Substitutions in a nanobody against ZapA

The target is the cell division protein ZapA from Lewinellaceae: MASPNQDLQSIIVMIAGRPYPLRVKAREEKNVREMADEINERFNDYQVKFSDRDKMDCLVMTLLTYADELRNVRANGDNSQNGELSKRLQTLHELVEGML

The starting nanobody, numbered sequentially along the chain as the target is: QVKLQQSGGGLVQPGGSLRLSCAASESILSIDNAGWYRQAPGNQRELVATIFDDGDTWYADSVKGRFTISRDNAKNTVYLQMNNLEPGDTAVYYCNLRRQVGLFGADQYWGQGTQVTVSS

Backbone model:
């Protein structure tokens, strides 16, 4: 049987200070790393603004920011922005599950 | 439902070695990565080492050069060889198997943990 995973790359992305092992298609690696970088930027902004909050609280605040943006984009009918926000929300959901 | 049975921990002197084993109840050929996490009292669980299904490995800086992760697909077992142990390696070690679901999700399976204590 032919190997179905020949175009996959093994990567580690750092999100909120934690390493996450992923198998991704080579053409998607740049986008995945860029999504992680954006998530980390928003998360770090919350840590700076709310220095008395723990990481879980800051991740929830980051998730709510993305959820609100997605609701606003859907209300305005912008399908290209919906796709990007959905990916970011799915990433955060899986991160929170992985931490628990 | 994959069940994981851990073994191999214990008490060892600084500079010593231990080998942790994690045997799965089913084939691990569908597992995209396997890893070892550790948790000392009062700390969050941290990833120590991972091995992907293509053979690539990753190690935390604190253990690089001292620990080696491996897998034996015929025995459905993942190992962590720990050399030159230090008191800072004292923790409960957990094995983890991940089957990636879509781009970012995973089914995860955890062992029950094994204590490693490095003390004179």
């Amino acid at each position: 049987m032919a190997s179905p995973n020949q175009d996959l790359q093994s990567i580690i992305v750092m999100i909120a200070g934690r390493p996450y092992p992923l198998r991704v298609k080579a053409r998607e690696e740049k986008n995945v790393r860029e999504m992680a970088d954006e998530i980390n930027e928003r998360f770090n902004d919350y840590q700076v603004k709310f220095s008395d909050r723990d990481k879980m609280d800051c991740l929830v605040m980051t998730l709510l920011t993305y959820a609100d943006e997605l609701r606003n984009v859907r209300a305005n009918g912008d399908n290209s922005q919906n796709g990007e926000l959905s990916k970011r929300l799915q990433t955060l959901h899986e991160l929170v599950e992985g931490m628990l | 439902q994959v069940k994981l049975q851990q073994s191999g921990g214990g008490l060892v002197q600084p500079g010593g070695s231990l080998r942790l084993s994690c045997a799965a109840s089913e084939s691990i050929l569908s597992i995209d990565n396997a890893g070892w996490y550790r948790q000392a009292p009062g700390n969050q669980r941290e990833l120590v080492a991972t091995i992907f299904d293509d053979g690539d490995t990753w190690y935390a800086d604190s253990v690089k050069g001292r620990f080696t992760i491996s897998r034996d697909n015929a025995k459905n077992t993942v190992y962590l060889q720990m050399n030159n142990l230090e008191p800072g390696d004292t923790a409960v070690y957990y094995c983890n198997l991940r089957r990636q679901v879509g781009l970012f999700g995973a089914d995860q399976y955890w062992g029950q943990g094994t204590q490693v204590t490095v003390s004179s």

All structures and binding effects described here are predicted by computation, not measured in a laboratory.

The nanobody's Q100, in CDR3, lies against the target's R23 and hydrogen-bonds to its backbone. What does Q100->V do?

Prediction: The mutant ranks far worse, and the model cannot place it on ZapA with confidence. Valine is short and its side chain cannot form hydrogen bonds, so losing the link to the target's backbone is a likely cause.

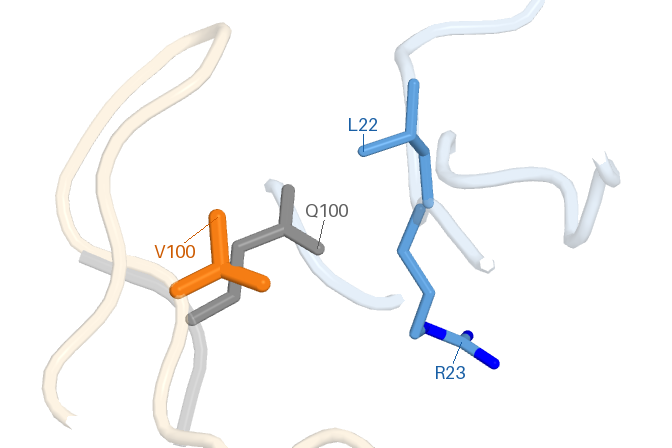
Q100->V beside target residues L22 and R23, with the old side chain in gray, the new one in orange and the target's residues in blue. The close-ups each come from a single predicted structure, whose polar contacts are dashed; the text counts only contacts that most of the models share.

L103, also in CDR3, rests against the target's hydrophobic V24 and V32. How does a charged side chain fare here, with L103->K?

Prediction: Affinity is predicted to be higher, and this mutant becomes the parent sequence. K103 forms a salt bridge with E28 on a target helix, while the nanobody's D54 loses its contact and salt bridge with the target's R23. Lysine's reach to a nearby acid appears to be worth more than leucine's hydrophobic contacts.

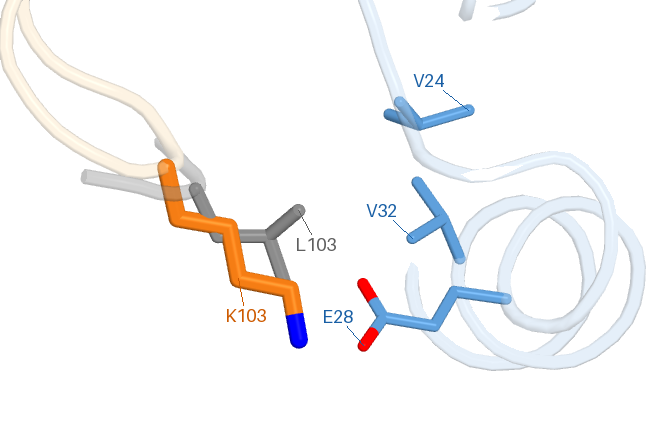
L103->K with target residues V24, E28 and V32.

In CDR2, W58 covers the target's I12 and P19. What happens with a smaller aromatic ring, W58->Y?

Prediction: The modelled interaction gets weaker, so tryptophan stays. Y58 keeps I12 but not P19. Elsewhere, the nanobody's D54 regains its salt bridge with R23 and Q100 stops resting against that arginine. The double ring of tryptophan is probably needed to span both nonpolar residues.

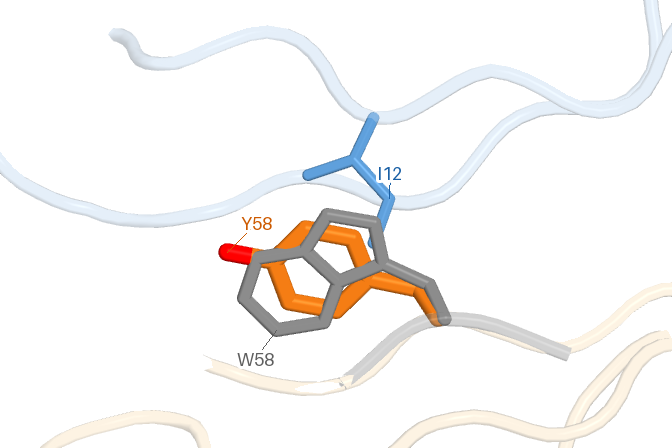
W58->Y with target residue I12.

F52 of CDR2 sits among S10, I12, P21 and R23 on the target's strands. What is the effect of F52->M?

Prediction: This mutant scores far below the parent sequence and is set aside. M52 holds S10 and R23 but loses I12 and P21, and a new contact between the nanobody's R98 and the target's Y20 does not compensate. A flexible chain seems to cover this surface less well than a flat ring.

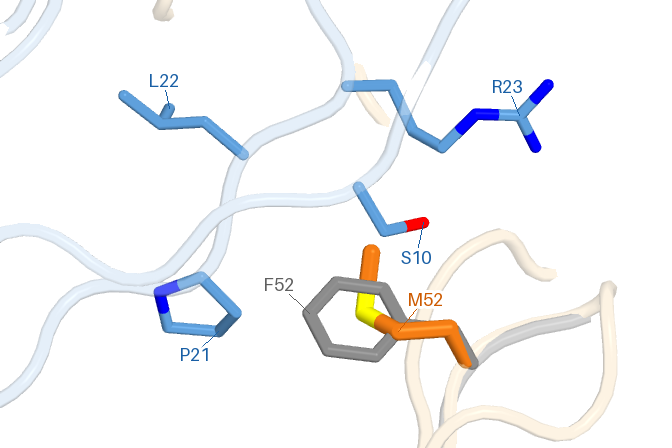
F52->M with target residues S10, P21, L22 and R23.

D32, in CDR1, only grazes the target's R23. What follows from removing its charge with D32->N?

Prediction: The ranking is essentially unchanged, and the parent sequence stands. N32 is just as marginal a neighbor of R23, while the nanobody's D54 recovers its contact and salt bridge with that arginine. The charge at position 32 appears to matter little in this pose.

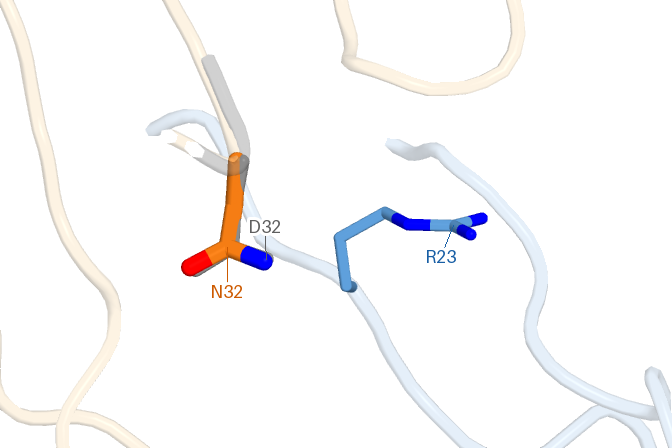
D32->N with target residue R23.

T50 of CDR2 makes only glancing contact with the target's I12. How does the more hydrophobic T50->I compare?

Prediction: It ranks worse and is not kept. I50 does reach the target's P21, and the nanobody's D32 gains a salt bridge with R23. However, F52 loses R23 and D54 loses its hydrogen bond to the target's S10. The added bulk may disturb the seating of the rest of CDR2.

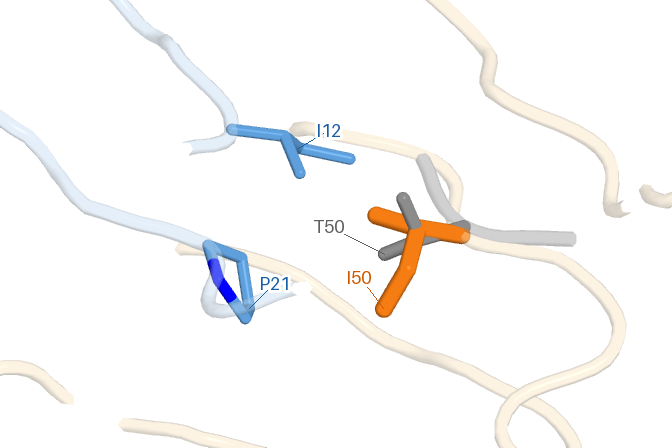
T50->I with target residues I12 and P21.

N33, in CDR1, lies against the target's P21. What comes of N33->R?

Prediction: Affinity is predicted to decrease sharply, and no reliable binding pose emerges, so asparagine remains. Arginine may be too long for the space beside P21, and it also brings a positive charge toward the target's R23. Without a trustworthy structure, the two explanations cannot be separated.

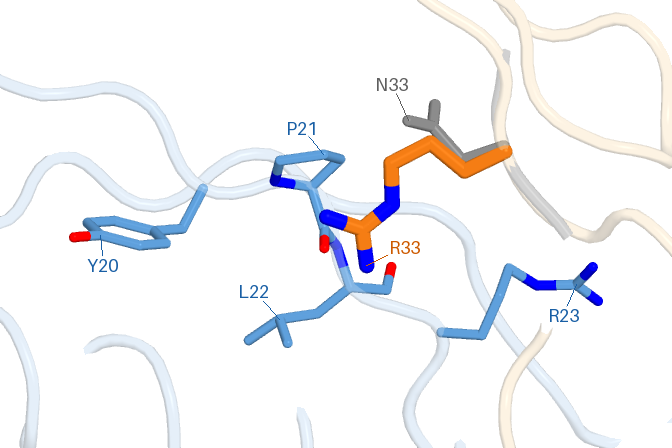
N33->R laid onto the parent sequence's pose, with target residues Y20, P21, L22 and R23.

D53 in CDR2 forms a salt bridge with the target's R23. Where does D53->T leave the design?

Prediction: The mutant scores above the parent sequence and replaces it, so K103 and T53 both go forward. T53 only brushes R23, but the neighboring D54 takes up the salt bridge, and the framework residue L47 gains contact with the target's P21. One aspartate may be enough for this arginine, with a neutral neighbor reducing repulsion within the loop.

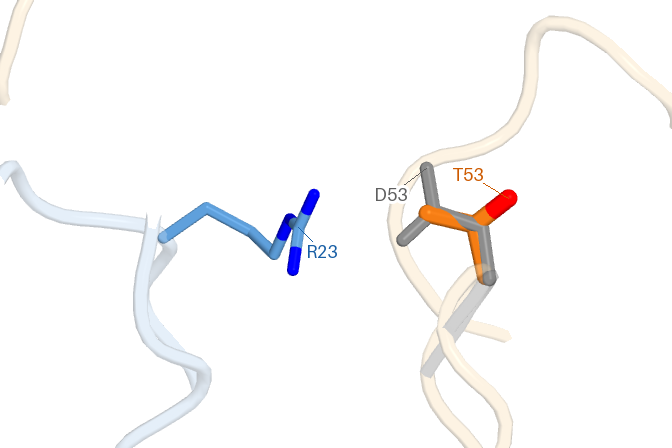
D53->T with target residue R23.

The nanobody's N33 still touches the target's P21. What if its side chain is removed altogether, with N33->G?

Prediction: The modelled interaction stays about the same, and the substitution is not adopted. G33 makes no lasting contact with ZapA, and the nanobody's R98 now leans on P21 instead of hydrogen-bonding to its backbone. Taken with the arginine result, this suggests that position 33 contributes little but has limited tolerance for a large, charged group.

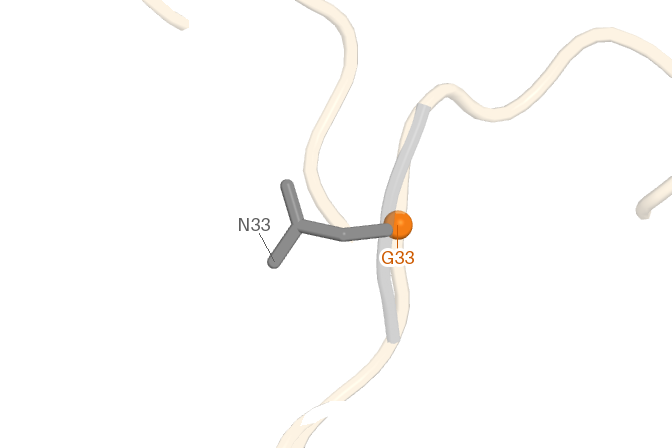
N33->G, with no target residue close enough to be drawn.

With T53 beside it, the nanobody's F52 still contacts the target's S10, I12, P21 and R23. How does F52->M behave in this setting?

Prediction: Again it ranks far worse and is dropped. This time M52 keeps S10 and P21 while losing I12 and R23. The nanobody's L47 also leaves P21, and D54 loses its hydrogen bond to S10. In both backgrounds methionine covers only part of the site and misses I12, which points to the importance of the ring's shape.

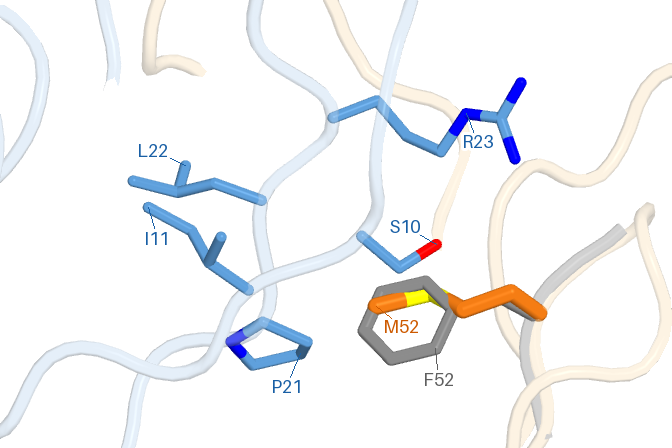
F52->M with target residues S10, I11, P21, L22 and R23.

D54 of CDR2 hydrogen-bonds to the target's S10 and forms a salt bridge with R23. What does a large aromatic residue do here, in D54->W?

Prediction: The modelled interaction gets much weaker, so aspartate is retained. W54 lies against R23 but makes neither polar interaction. The nanobody's D32 picks up a salt bridge with R23 and its Q44 a hydrogen bond to the target's R18, while L47 loses P21. These gains apparently cannot replace a small acid that links S10 and R23.

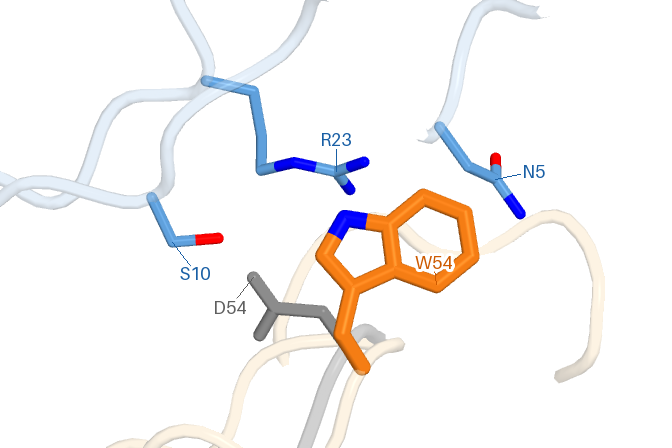
D54->W with target residues N5, S10 and R23.

Consider F52 once more, set among the target's S10, I12, P21 and R23. How does a branched aliphatic side chain do, with F52->L?

Prediction: The mutant falls far below the parent sequence, which keeps phenylalanine. L52 touches S10 and R23 but neither I12 nor P21. As with the second methionine mutant, the nanobody's L47 loses P21 and D54 loses S10. Hydrophobicity alone seems insufficient without the breadth of the ring.

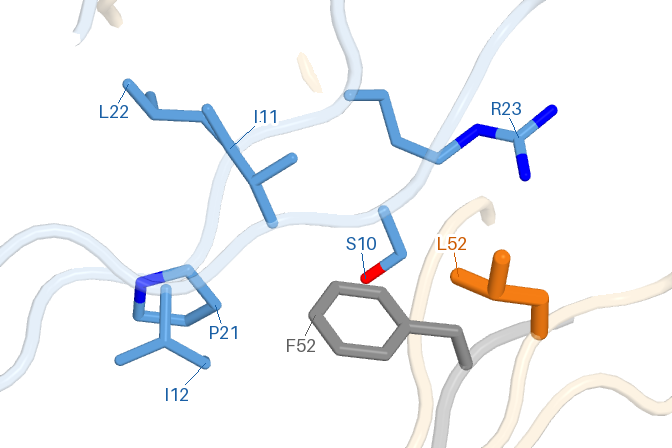
F52->L with target residues S10, I11, I12, P21, L22 and R23.

The same F52 site includes both polar target residues, S10 and R23, and nonpolar ones, I12 and P21. What is the result of F52->R?

Prediction: Affinity is predicted to be much lower, and the complex cannot be modelled with confidence. The substitution is discarded. Like methionine and leucine, arginine lacks the aromatic ring, and it would probably also put a positive charge against nonpolar surface and close to R23.

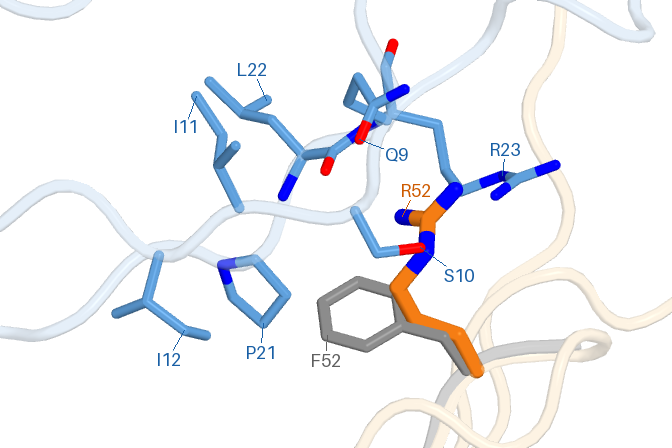
F52->R laid onto the parent sequence's pose, with target residues Q9, S10, I11, I12, P21, L22 and R23.

D56, further along CDR2, is only just in contact with the target's S10. What does a large aromatic residue do here, in D56->W?

Prediction: Affinity is predicted to increase, and W56 joins K103 and T53 in the parent sequence. The tryptophan lies along S10, I11 and I12 of a target strand, although the nanobody's L47 loses P21. The likely benefit is that it covers partly hydrophobic surface that the aspartate left unused, and unlike at position 54, no salt bridge is given up.

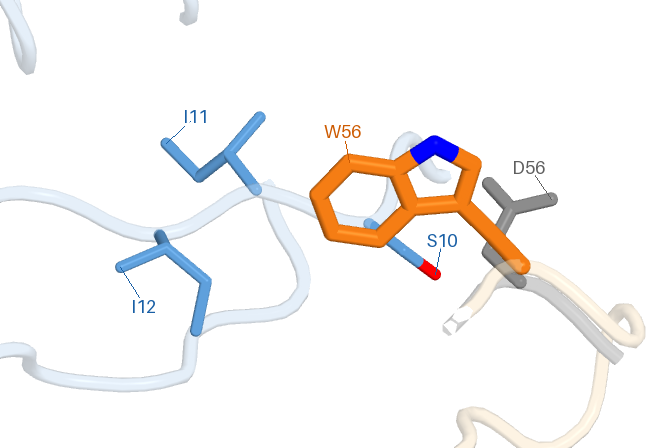
D56->W with target residues S10, I11 and I12.

R98, in CDR3, hydrogen-bonds to the backbone of the target's P21. What changes with R98->S?

Prediction: The mutant ranks about level with the parent sequence, which is left as it is. S98 has no persistent contact with ZapA, while the nanobody's L47 regains P21. Either the hydrogen bond is worth little or the recovered contact offsets its loss.

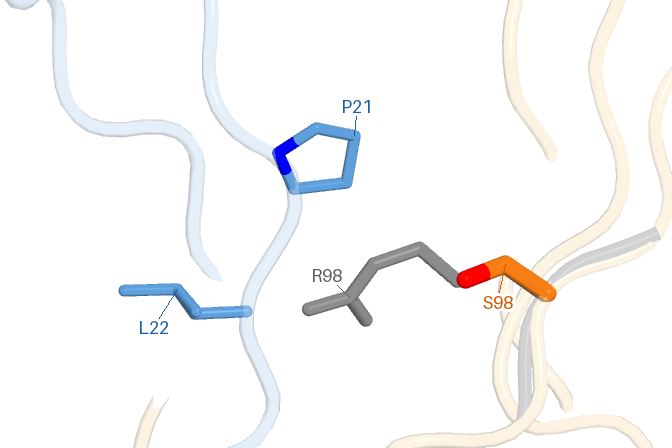
R98->S with target residues P21 and L22.

The nanobody's Q100 still rests against the target's R23 and hydrogen-bonds to its backbone. How does an acid of nearly the same shape compare, in Q100->E?

Prediction: Affinity is predicted to be lower, and glutamine stays. E100 keeps both the backbone hydrogen bond and the contact with R23, so the contacts do not explain the decline. One possibility is that the new charge pays a cost for leaving water without gaining a salt bridge.

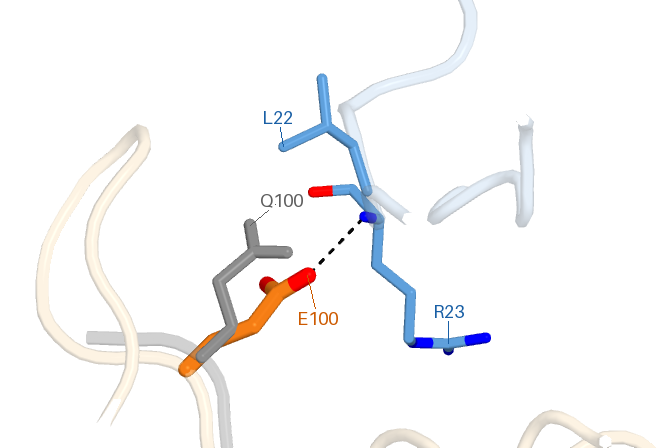
Q100->E with target residues L22 and R23.

F104 of CDR3 sits against the target's L22, on a strand, and V32, on a helix. What does F104->Q do?

Prediction: It scores far below the parent sequence and is not carried forward. The model finds no dependable way to position this mutant on ZapA. A polar amide is probably a poor substitute for a ring on this hydrophobic patch, which suggests that F104 anchors CDR3.

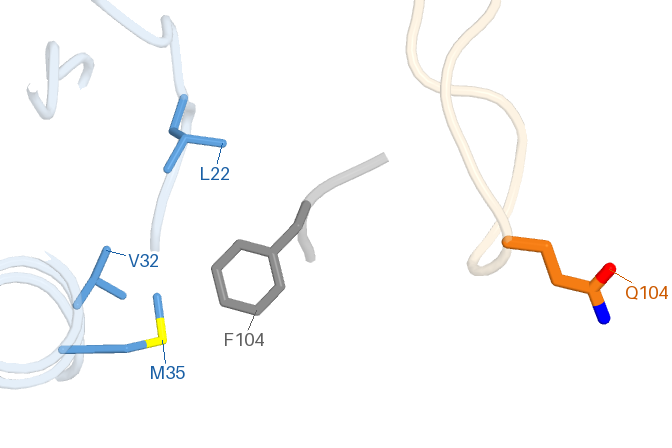
F104->Q laid onto the parent sequence's pose, with target residues L22, V32 and M35.

Return to the nanobody's Q100, with its contact and backbone hydrogen bond to the target's R23. What happens with a shorter acid, Q100->D?

Prediction: The modelled interaction gets weaker, and the parent sequence is retained. D100 hardly reaches R23 and loses the hydrogen bond, while the nanobody's R98 trades its own hydrogen bond to P21 for simple contact. Valine, glutamate and aspartate together suggest that this position needs both the length of glutamine and its neutral amide.

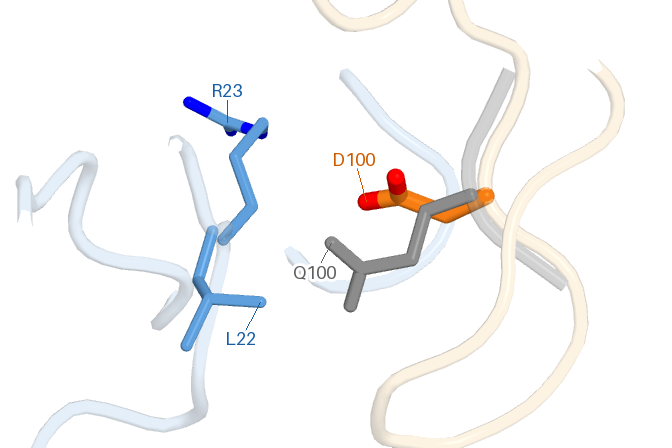
Q100->D with target residues L22 and R23.

The best design overall carries D53->T/D56->W/L103->K. It ranks far better than the starting nanobody, and its predicted interface is moderately confident.

Its sequence is: QVKLQQSGGGLVQPGGSLRLSCAASESILSIDNAGWYRQAPGNQRELVATIFTDGWTWYADSVKGRFTISRDNAKNTVYLQMNNLEPGDTAVYYCNLRRQVGKFGADQYWGQGTQVTVSS

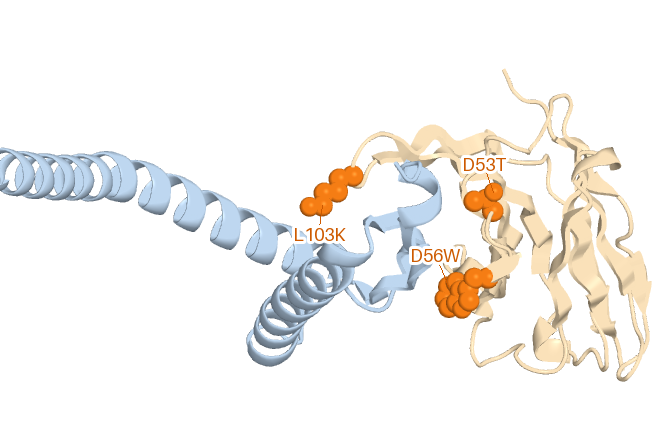
The whole final complex, with the target in pale blue, the nanobody in pale orange and the side chains that differ from the start as orange spheres.

What does ZapA want from a binder? The predictions favor broad aromatic side chains over its strands: F52 among the target's S10, I12, P21 and R23, W58 across I12 and P19, and W56 along S10, I11 and I12. They also favor a hydrophobic ring, F104, against the target's L22 and V32.

Around these rings, the predictions favor polar groups with specific partners. The binder's D54 links S10 and R23, with a neutral threonine beside it at 53. Glutamine at 100 reaches the backbone of R23, and lysine at 103 pairs with E28. Binder positions 32, 33 and 98 are more forgiving, accepting asparagine, glycine and serine respectively with little predicted change.

The predictions argue against giving up the rings at binder positions 52 and 104, shrinking the one at 58, placing bulkier residues at 50 or 54 or arginine at 33, and making position 100 shorter or acidic.